# Interface edits in a minibinder against a putative pterin-4-alpha-carbinolamine dehydratase

Target, the putative dehydratase from Nitrosomonas eutropha: MTNICDLADRKCKPCEGGVPPLRKEEAENLLKQLEQGWQLADNRISRTFSFKNYYQTMAFVNAVAWVSHQEDHHPDMMVGYNQCRVEYTTHAIGGLSENDFICAAKVDMLLIS

Starting binder, 73 residues: DNDAEAFKLDFKFQKKLVKLRKKYSDLPVDSPEFKKIFRKDFDKFLKKMKKLGVDIDDPEGFQFYLNFMKLLN

Modelled complex:
Amino acid sequence: MTNICDLADRKCKPCEGGVPPLRKEEAENLLKQLEQGWQLADNRISRTFSFKNYYQTMAFVNAVAWVSHQEDHHPDMMVGYNQCRVEYTTHAIGGLSENDFICAAKVDMLLIS
Amino acid sequence: DNDAEAFKLDFKFQKKLVKLRKKYSDLPVDSPEFKKIFRKDFDKFLKKMKKLGVDIDDPEGFQFYLNFMKLLN
Repeated sequence: MTNICDLADRKCKPCEGGVPPLRKEEAENLLKQLEQGWQLADNRISRTFSFKNYYQTMAFVNAVAWVSHQEDHHPDMMVGYNQCRVEYTTHAIGGLSENDFICAAKVDMLLIS
Repeated sequence: DNDAEAFKLDFKFQKKLVKLRKKYSDLPVDSPEFKKIFRKDFDKFLKKMKKLGVDIDDPEGFQFYLNFMKLLN
């Protein structure tokens, strides 16, 4: 709980090729700092968010777009009528970076009461 | 159609909130002062959305957009 606030307060940094992806242990430790529902597989983290209607779904998508643009680190999103799957990876390094987890934490913070 | 107009309204509202956050960058987003300022804009937004048939939850909707602004630089 306190860990997600710390992670969400960080800023994404440029990530150039040649830097190795996070080790499995590092990625798993960062995953524990996120809200429940994030899954790590295939060098990606993903979470499906559910909403009561398409308006709420798209409001979430638009907010994520603003945050992603500010951080210059963008997810893949699969948008349904009342669901949005958000998926992060760092293509430049072929795996996961801290940016993936920083941005995932920011997305989590959109929905915190 | 009302759904299309609701998307345009939300996009414009989020753009407005980006500007609002910058205008009052010296106020913490969680402060009573900032919330009072934001409440005025949020209430106007709610009225517009209701005319389009979209009921925005309060306080959940208020908190969502507050969280959004908290994440902005």

The site was largely helical, spanning target Tyr54 to Gln70 and Lys106 to Leu111, with adjoining loops. Binder helices 1 and 3 supplied most contacts. All structures and effects reported here came from computational prediction, and none was measured. Each mutant was built on and compared with the running best, initially the starting binder.

## 1. Q14L

Binder Gln14, in helix 1, hydrogen-bonded to the backbone of target Ala59 and Ala63 and touched Asn62 and Trp66. The predicted effect of Q14L was neutral, and it was not kept. Leucine touched only target Asn62, while binder Phe11 reached target Trp66, perhaps offsetting the lost bonds.

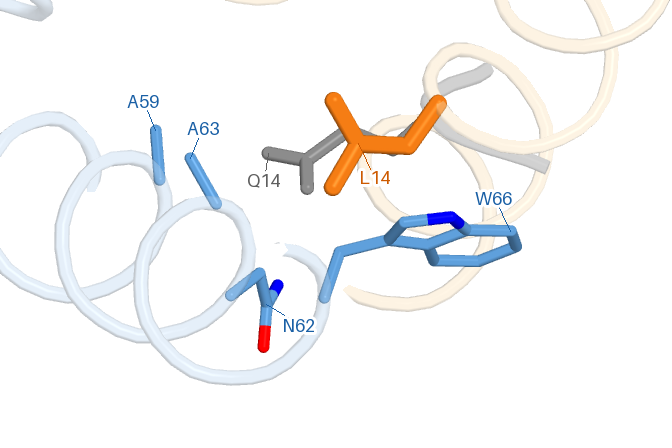
Q14L, with the old side chain gray, the new one orange, and target Ala59, Asn62, Ala63 and Trp66 blue. Here and below, any dashes link polar atoms that lie close in one sampled model; some don't hold up in repeat predictions, and the text doesn't count them.

## 2. L71Y

In helix 3, binder Leu71 nestled against target Val67, Lys106, Met109 and Leu110, its backbone bonded to Gln70. L71Y came out far behind in the prediction. Tyrosine touched only target Met109 and Ala8, suggesting that the ring did not fit leucine's niche.

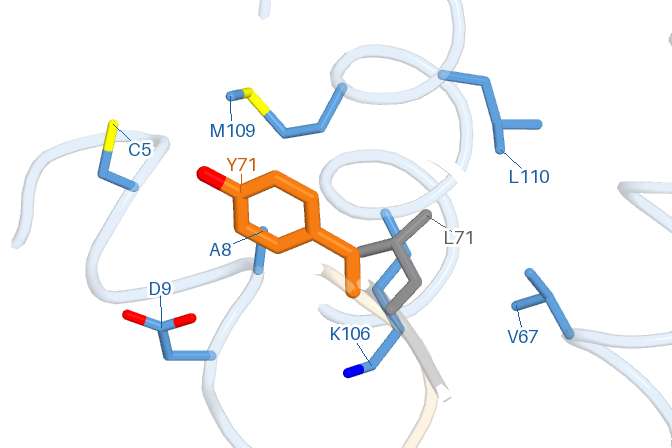
L71Y with target Ala8, Val67, Lys106, Met109 and Leu110.

## 3. D10Y and F45Y

Binder Asp10 (helix 1) hydrogen-bonded to target Tyr55 and Asn62, while binder Phe45 (helix 2) grazed that tyrosine. Together, the edits were expected to reduce affinity sharply. Binder Tyr10 bonded instead to the backbone of target Met58 and Ala59, and binder Tyr45 had no stable contact. Neither edit could be blamed alone.

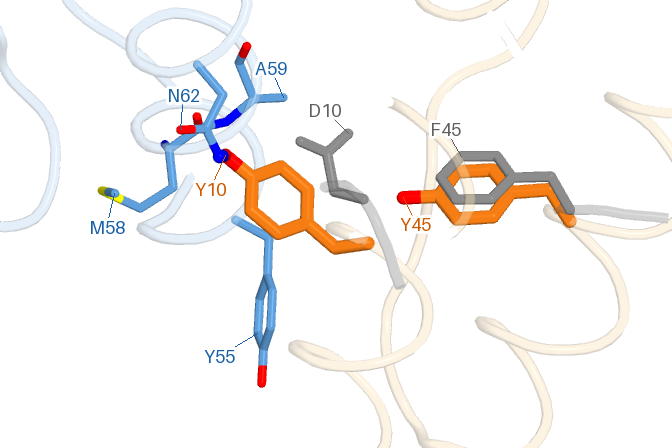
D10Y and F45Y with target Tyr55, Met58, Ala59 and Asn62.

## 4. D10N

D10N put a neutral amide in place of the carboxylate bonded to target Tyr55 and Asn62. The predicted effect was positive, and this mutant became the running best. Asparagine bonded to the backbone of target Tyr55, while target Asn62 gained packing from binder Phe11 and a hydrogen bond from binder Gln14. Removing a charge beside a largely nonpolar surface may have made burial less costly.

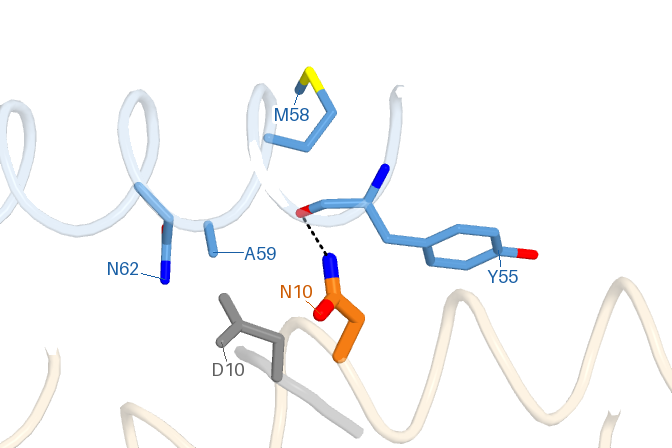
D10N with target Tyr55, Met58, Ala59 and Asn62.

## 5. F7I

Binder Phe7, in helix 1, lay against target Tyr54 and Tyr55. F7I came out ahead in the prediction and was carried forward. Isoleucine retained both contacts, and binder Asn10 traded its hydrogen bond for contact with target Ala59. A smaller side chain may have let the helix settle more comfortably.

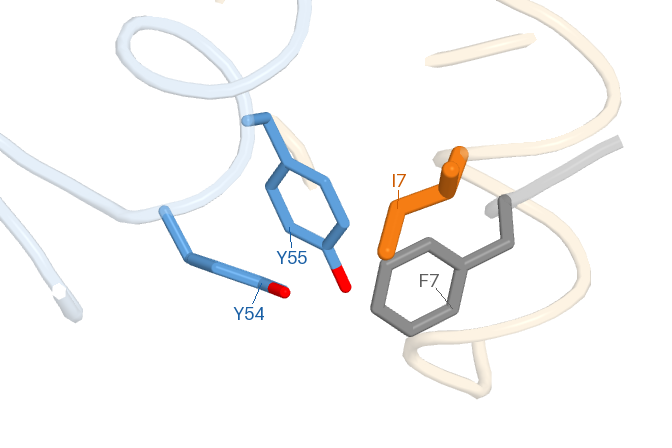
F7I beside target Tyr54 and Tyr55.

## 6. N10M

Binder Asn10 now rested on target Ala59. N10M was expected to leave affinity about the same and was set aside. Methionine added contact with target Tyr55, consistent with loss of the charge mattering more here than the amide itself.

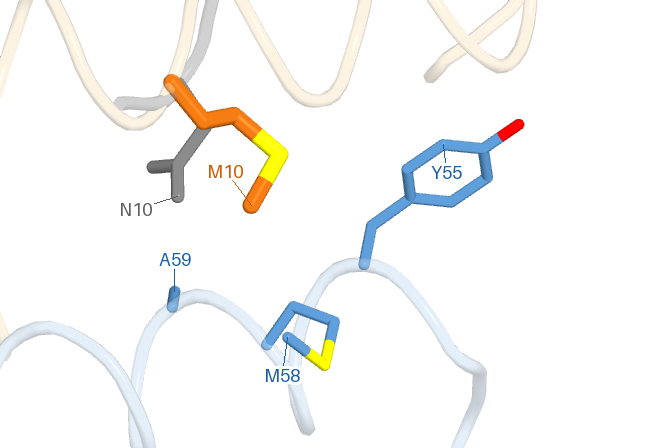
N10M with target Tyr55, Met58 and Ala59.

## 7. F68L

Binder Phe68, in helix 3, covered target Ala63, Trp66 and Leu110. F68L came out level in the prediction, so phenylalanine stayed. Leucine lost target Trp66, but binder Gln14 picked up target Trp66 and Ala63, possibly compensating.

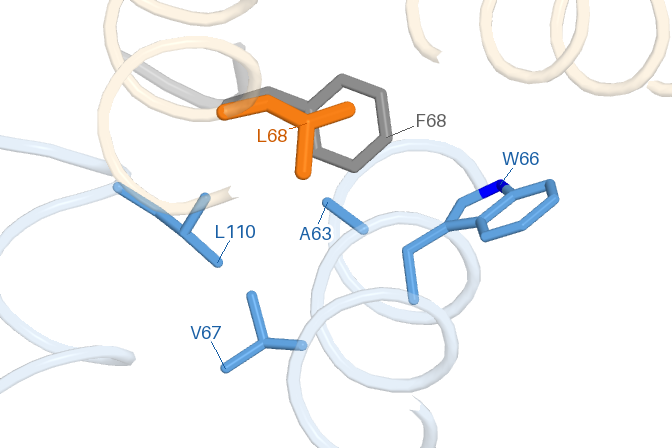
F68L with target Ala63, Trp66, Val67 and Leu110.

## 8. D3L and L72P

Binder Asp3 (helix 1) hydrogen-bonded to target Tyr55, and binder Leu72, just past helix 3, brushed target Trp66 and Gln70. The pair's predicted effect was strongly negative. The new leucine met target Tyr54 and Tyr55, the proline made only glancing contacts, and binder Leu71 lost target Val67 and Gln70. Proline may have distorted the neighboring backbone, though its effect was not isolated.

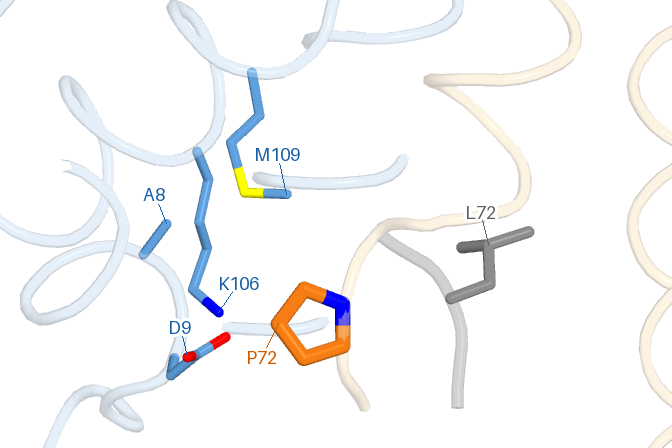
L72P, with the old binder laid onto the new pose, near target Ala8, Asp9, Lys106 and Met109.

## 9. Q14M

Binder Gln14 now hydrogen-bonded to target Asn62 and the Ala59 backbone. Q14M was expected to reduce affinity. Methionine touched target Asn62 and Ala63 without either bond, and binder Phe11 lost target Asn62. In this background, packing apparently did not replace the polar contacts.

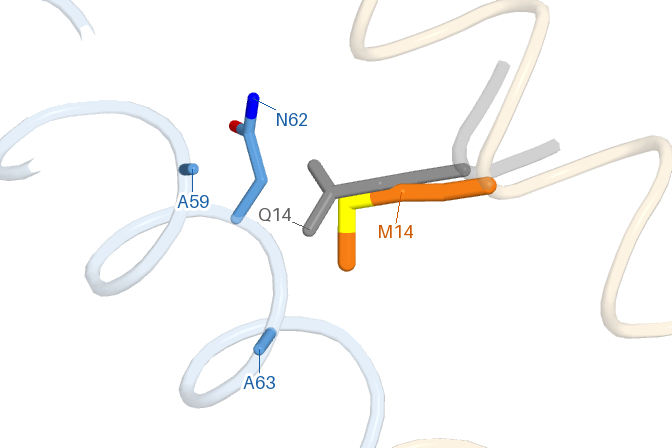
Q14M with target Ala59, Asn62 and Ala63.

## 10. F11Y

Binder Phe11, in helix 1, leaned on target Met58 and Asn62. F11Y had a neutral predicted effect and was dropped. Tyrosine only skimmed target Asn62, suggesting that the original ring's contacts contributed little.

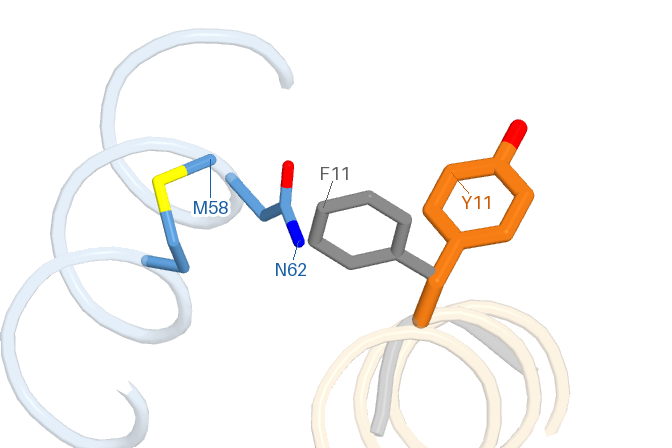
F11Y beside target Met58 and Asn62.

## 11. F64I

Binder Phe64, in helix 3, bridged target Ala59, Phe60, Ala63, Leu110 and Leu111. The prediction put F64I far behind. Isoleucine scarcely reached target Leu110, and binder Gln14 and Asn67 each lost a hydrogen bond. The shorter, branched side chain probably left this hydrophobic pocket underfilled.

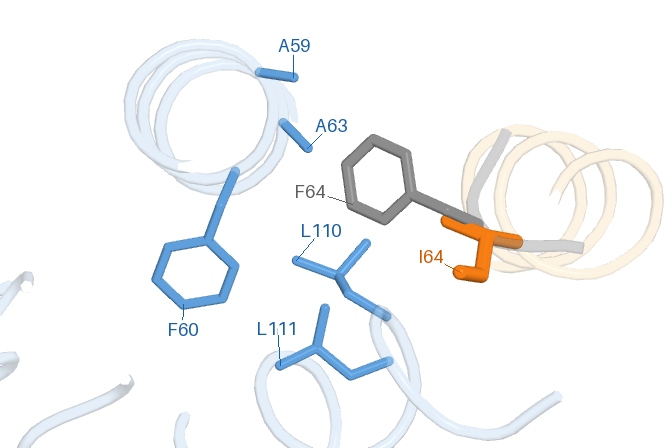
F64I with target Ala59, Phe60, Ala63, Leu110 and Leu111.

## 12. D3S

D3S shortened the binder side chain bonded to target Tyr55. Predicted affinity was essentially unchanged, and aspartate stayed. Serine made no lasting contact, so that bond appeared dispensable.

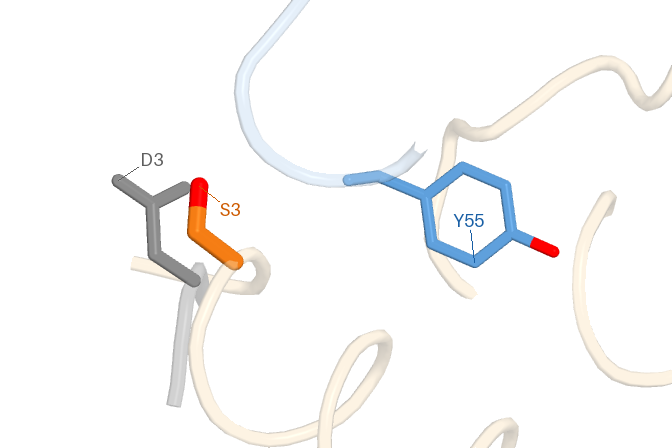
D3S beside target Tyr55.

## 13. Q14W

Q14W placed an indole where glutamine bonded to target Ala59 and Asn62. The predicted effect was large and negative. Tryptophan lay against both residues and Ala63 without hydrogen bonds, while binder Ile7, Asn10 and Phe11 each lost a contact. Its bulk probably displaced helix 1.

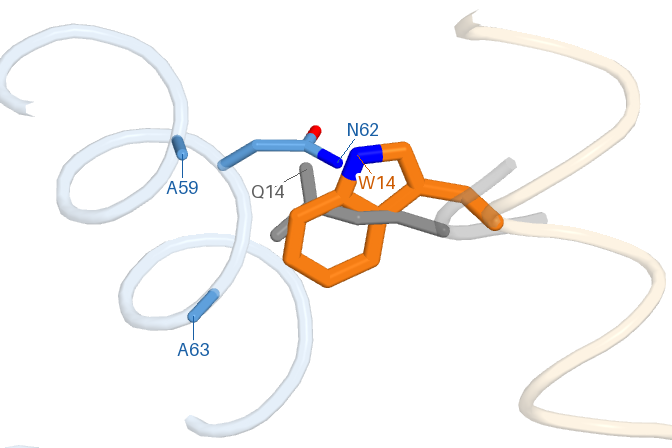
Q14W with target Ala59, Asn62 and Ala63.

## 14. F64H and F68Y

Binder Phe64 and Phe68 shared the hydrophobic surface around target Ala63 and Leu110. Making both rings more polar was expected to reduce affinity greatly. No reliable bound arrangement emerged, so contacts could not explain the result. Burying polar groups may have been costly at either position.

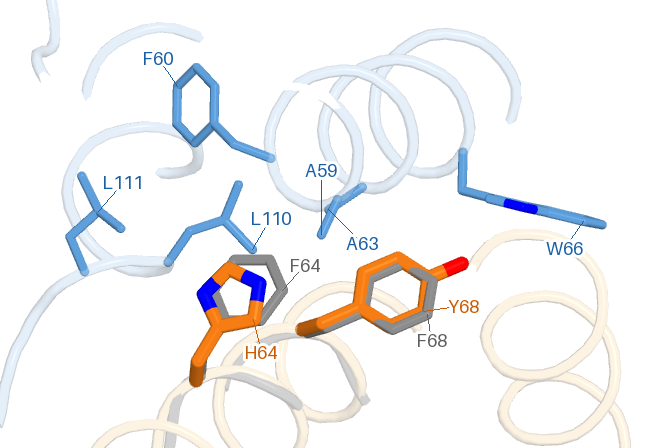
F64H and F68Y laid onto the earlier design's pose, with target Phe60, Ala63, Trp66 and Leu110.

## 15. I7V and D55E

Binder Ile7 touched target Tyr54 and Tyr55, whereas binder Asp55, in a loop, had no persistent contact. This mutant came out ahead in the prediction and became the running best. Valine met target Tyr54 and Met58, and glutamate remained unengaged. A better fit at position 7 was plausible, but neither edit was tested alone.

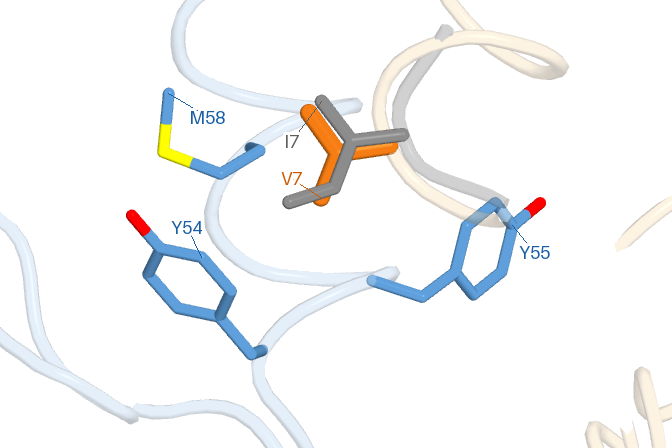
I7V with target Tyr54, Tyr55 and Met58.

## 16. F11N

F11N removed the binder ring lying against target Met58 and Asn62. It came out even in the prediction and was not adopted. Asparagine kept target Asn62. Elsewhere, binder Asp57 lost its salt bridge to target Lys52, perhaps balanced by new packing against target Tyr54 and Trp66.

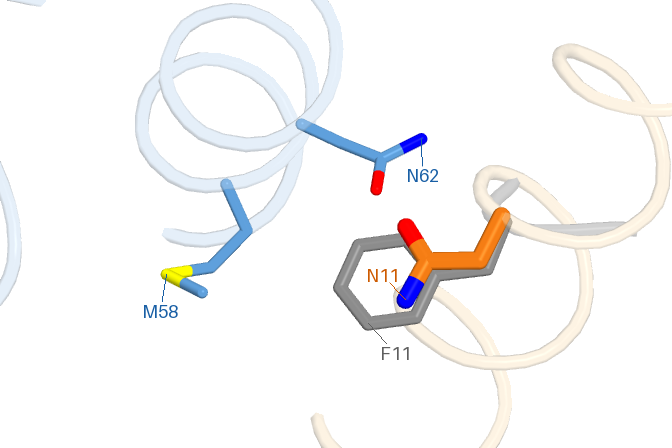
F11N beside target Met58 and Asn62.

## 17. D3E

Binder Asp3 now only grazed target Tyr81. The predicted effect of D3E was neutral, leaving the running best in place. The longer glutamate hydrogen-bonded to target Tyr81 and the Tyr54 backbone, but losing the salt bridge to target Lys52 may have cancelled any gain.

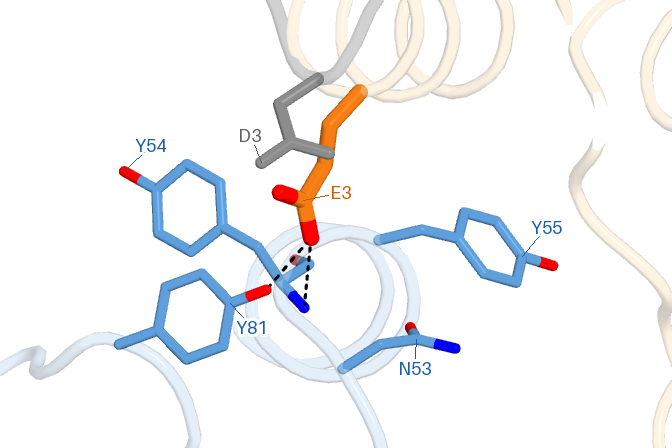
D3E with target Asn53, Tyr54, Tyr55 and Tyr81.

## 18. Q14M and I56V

Binder Gln14 still bonded to target Ala59 and Asn62, and binder loop residue Ile56 touched target Tyr55. The pair left expected affinity about unchanged and was not kept. Methionine again lost the bonds, while valine held target Tyr55. New contacts, including a hydrogen bond from binder Asp57 to target Gln56, may have compensated.

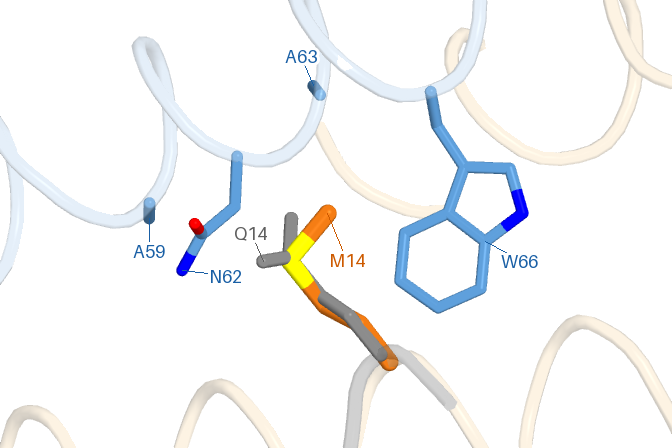
Q14M with target Ala59, Asn62, Ala63 and Trp66.

## 19. I56V

I56V alone trimmed the binder side chain resting on target Tyr55. It came out level in the prediction and was not retained. Valine preserved that contact, and the bond to target Gln56 appeared again. Since valine gave no clear gain itself, the tolerance of Q14M in mutant 18 might also have reflected the background carrying I7V and D55E.

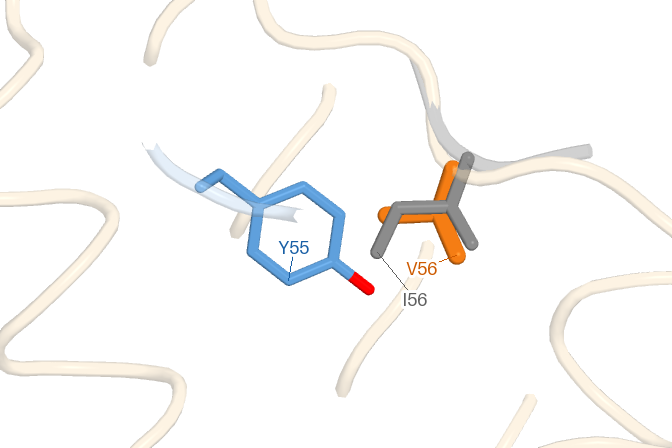
I56V beside target Tyr55.

## The best design and what the predictions favored

Mutant 15 was the best overall: DNDAEAVKLNFKFQKKLVKLRKKYSDLPVDSPEFKKIFRKDFDKFLKKMKKLGVEIDDPEGFQFYLNFMKLLN

It carried F7V, D10N and D55E relative to the start and came out far ahead of it in the prediction, with a confidently modelled interface.

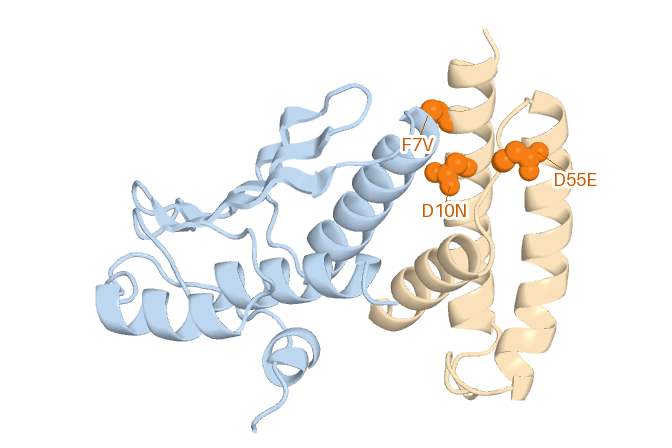
The final complex, with the target pale blue, the binder pale orange and side chains differing from the start as orange spheres.

The predictions favored hydrophobic anchors on binder helix 3: phenylalanine at 64, spanning target Phe60 and Leu110, and leucine at 71, against target Val67 and Met109. Binder position 68 accepted phenylalanine or leucine, and binder Asn67 bonded to the target backbone nearby. Target Tyr55 was surrounded by binder Phe45, Met49, Val54 and Ile56, with a hydrogen bond from binder Tyr65.

On binder helix 1, they favored a compact aliphatic residue at 7 and uncharged asparagine or methionine at 10. Glutamine was the safest choice at 14, although leucine and methionine were tolerated in some backgrounds. Positions 3 and 11 were permissive.

The edits to avoid were F64I, L71Y and Q14W. The predictions also disfavored D10Y with F45Y, D3L with L72P, and F64H with F68Y, each judged only as a pair.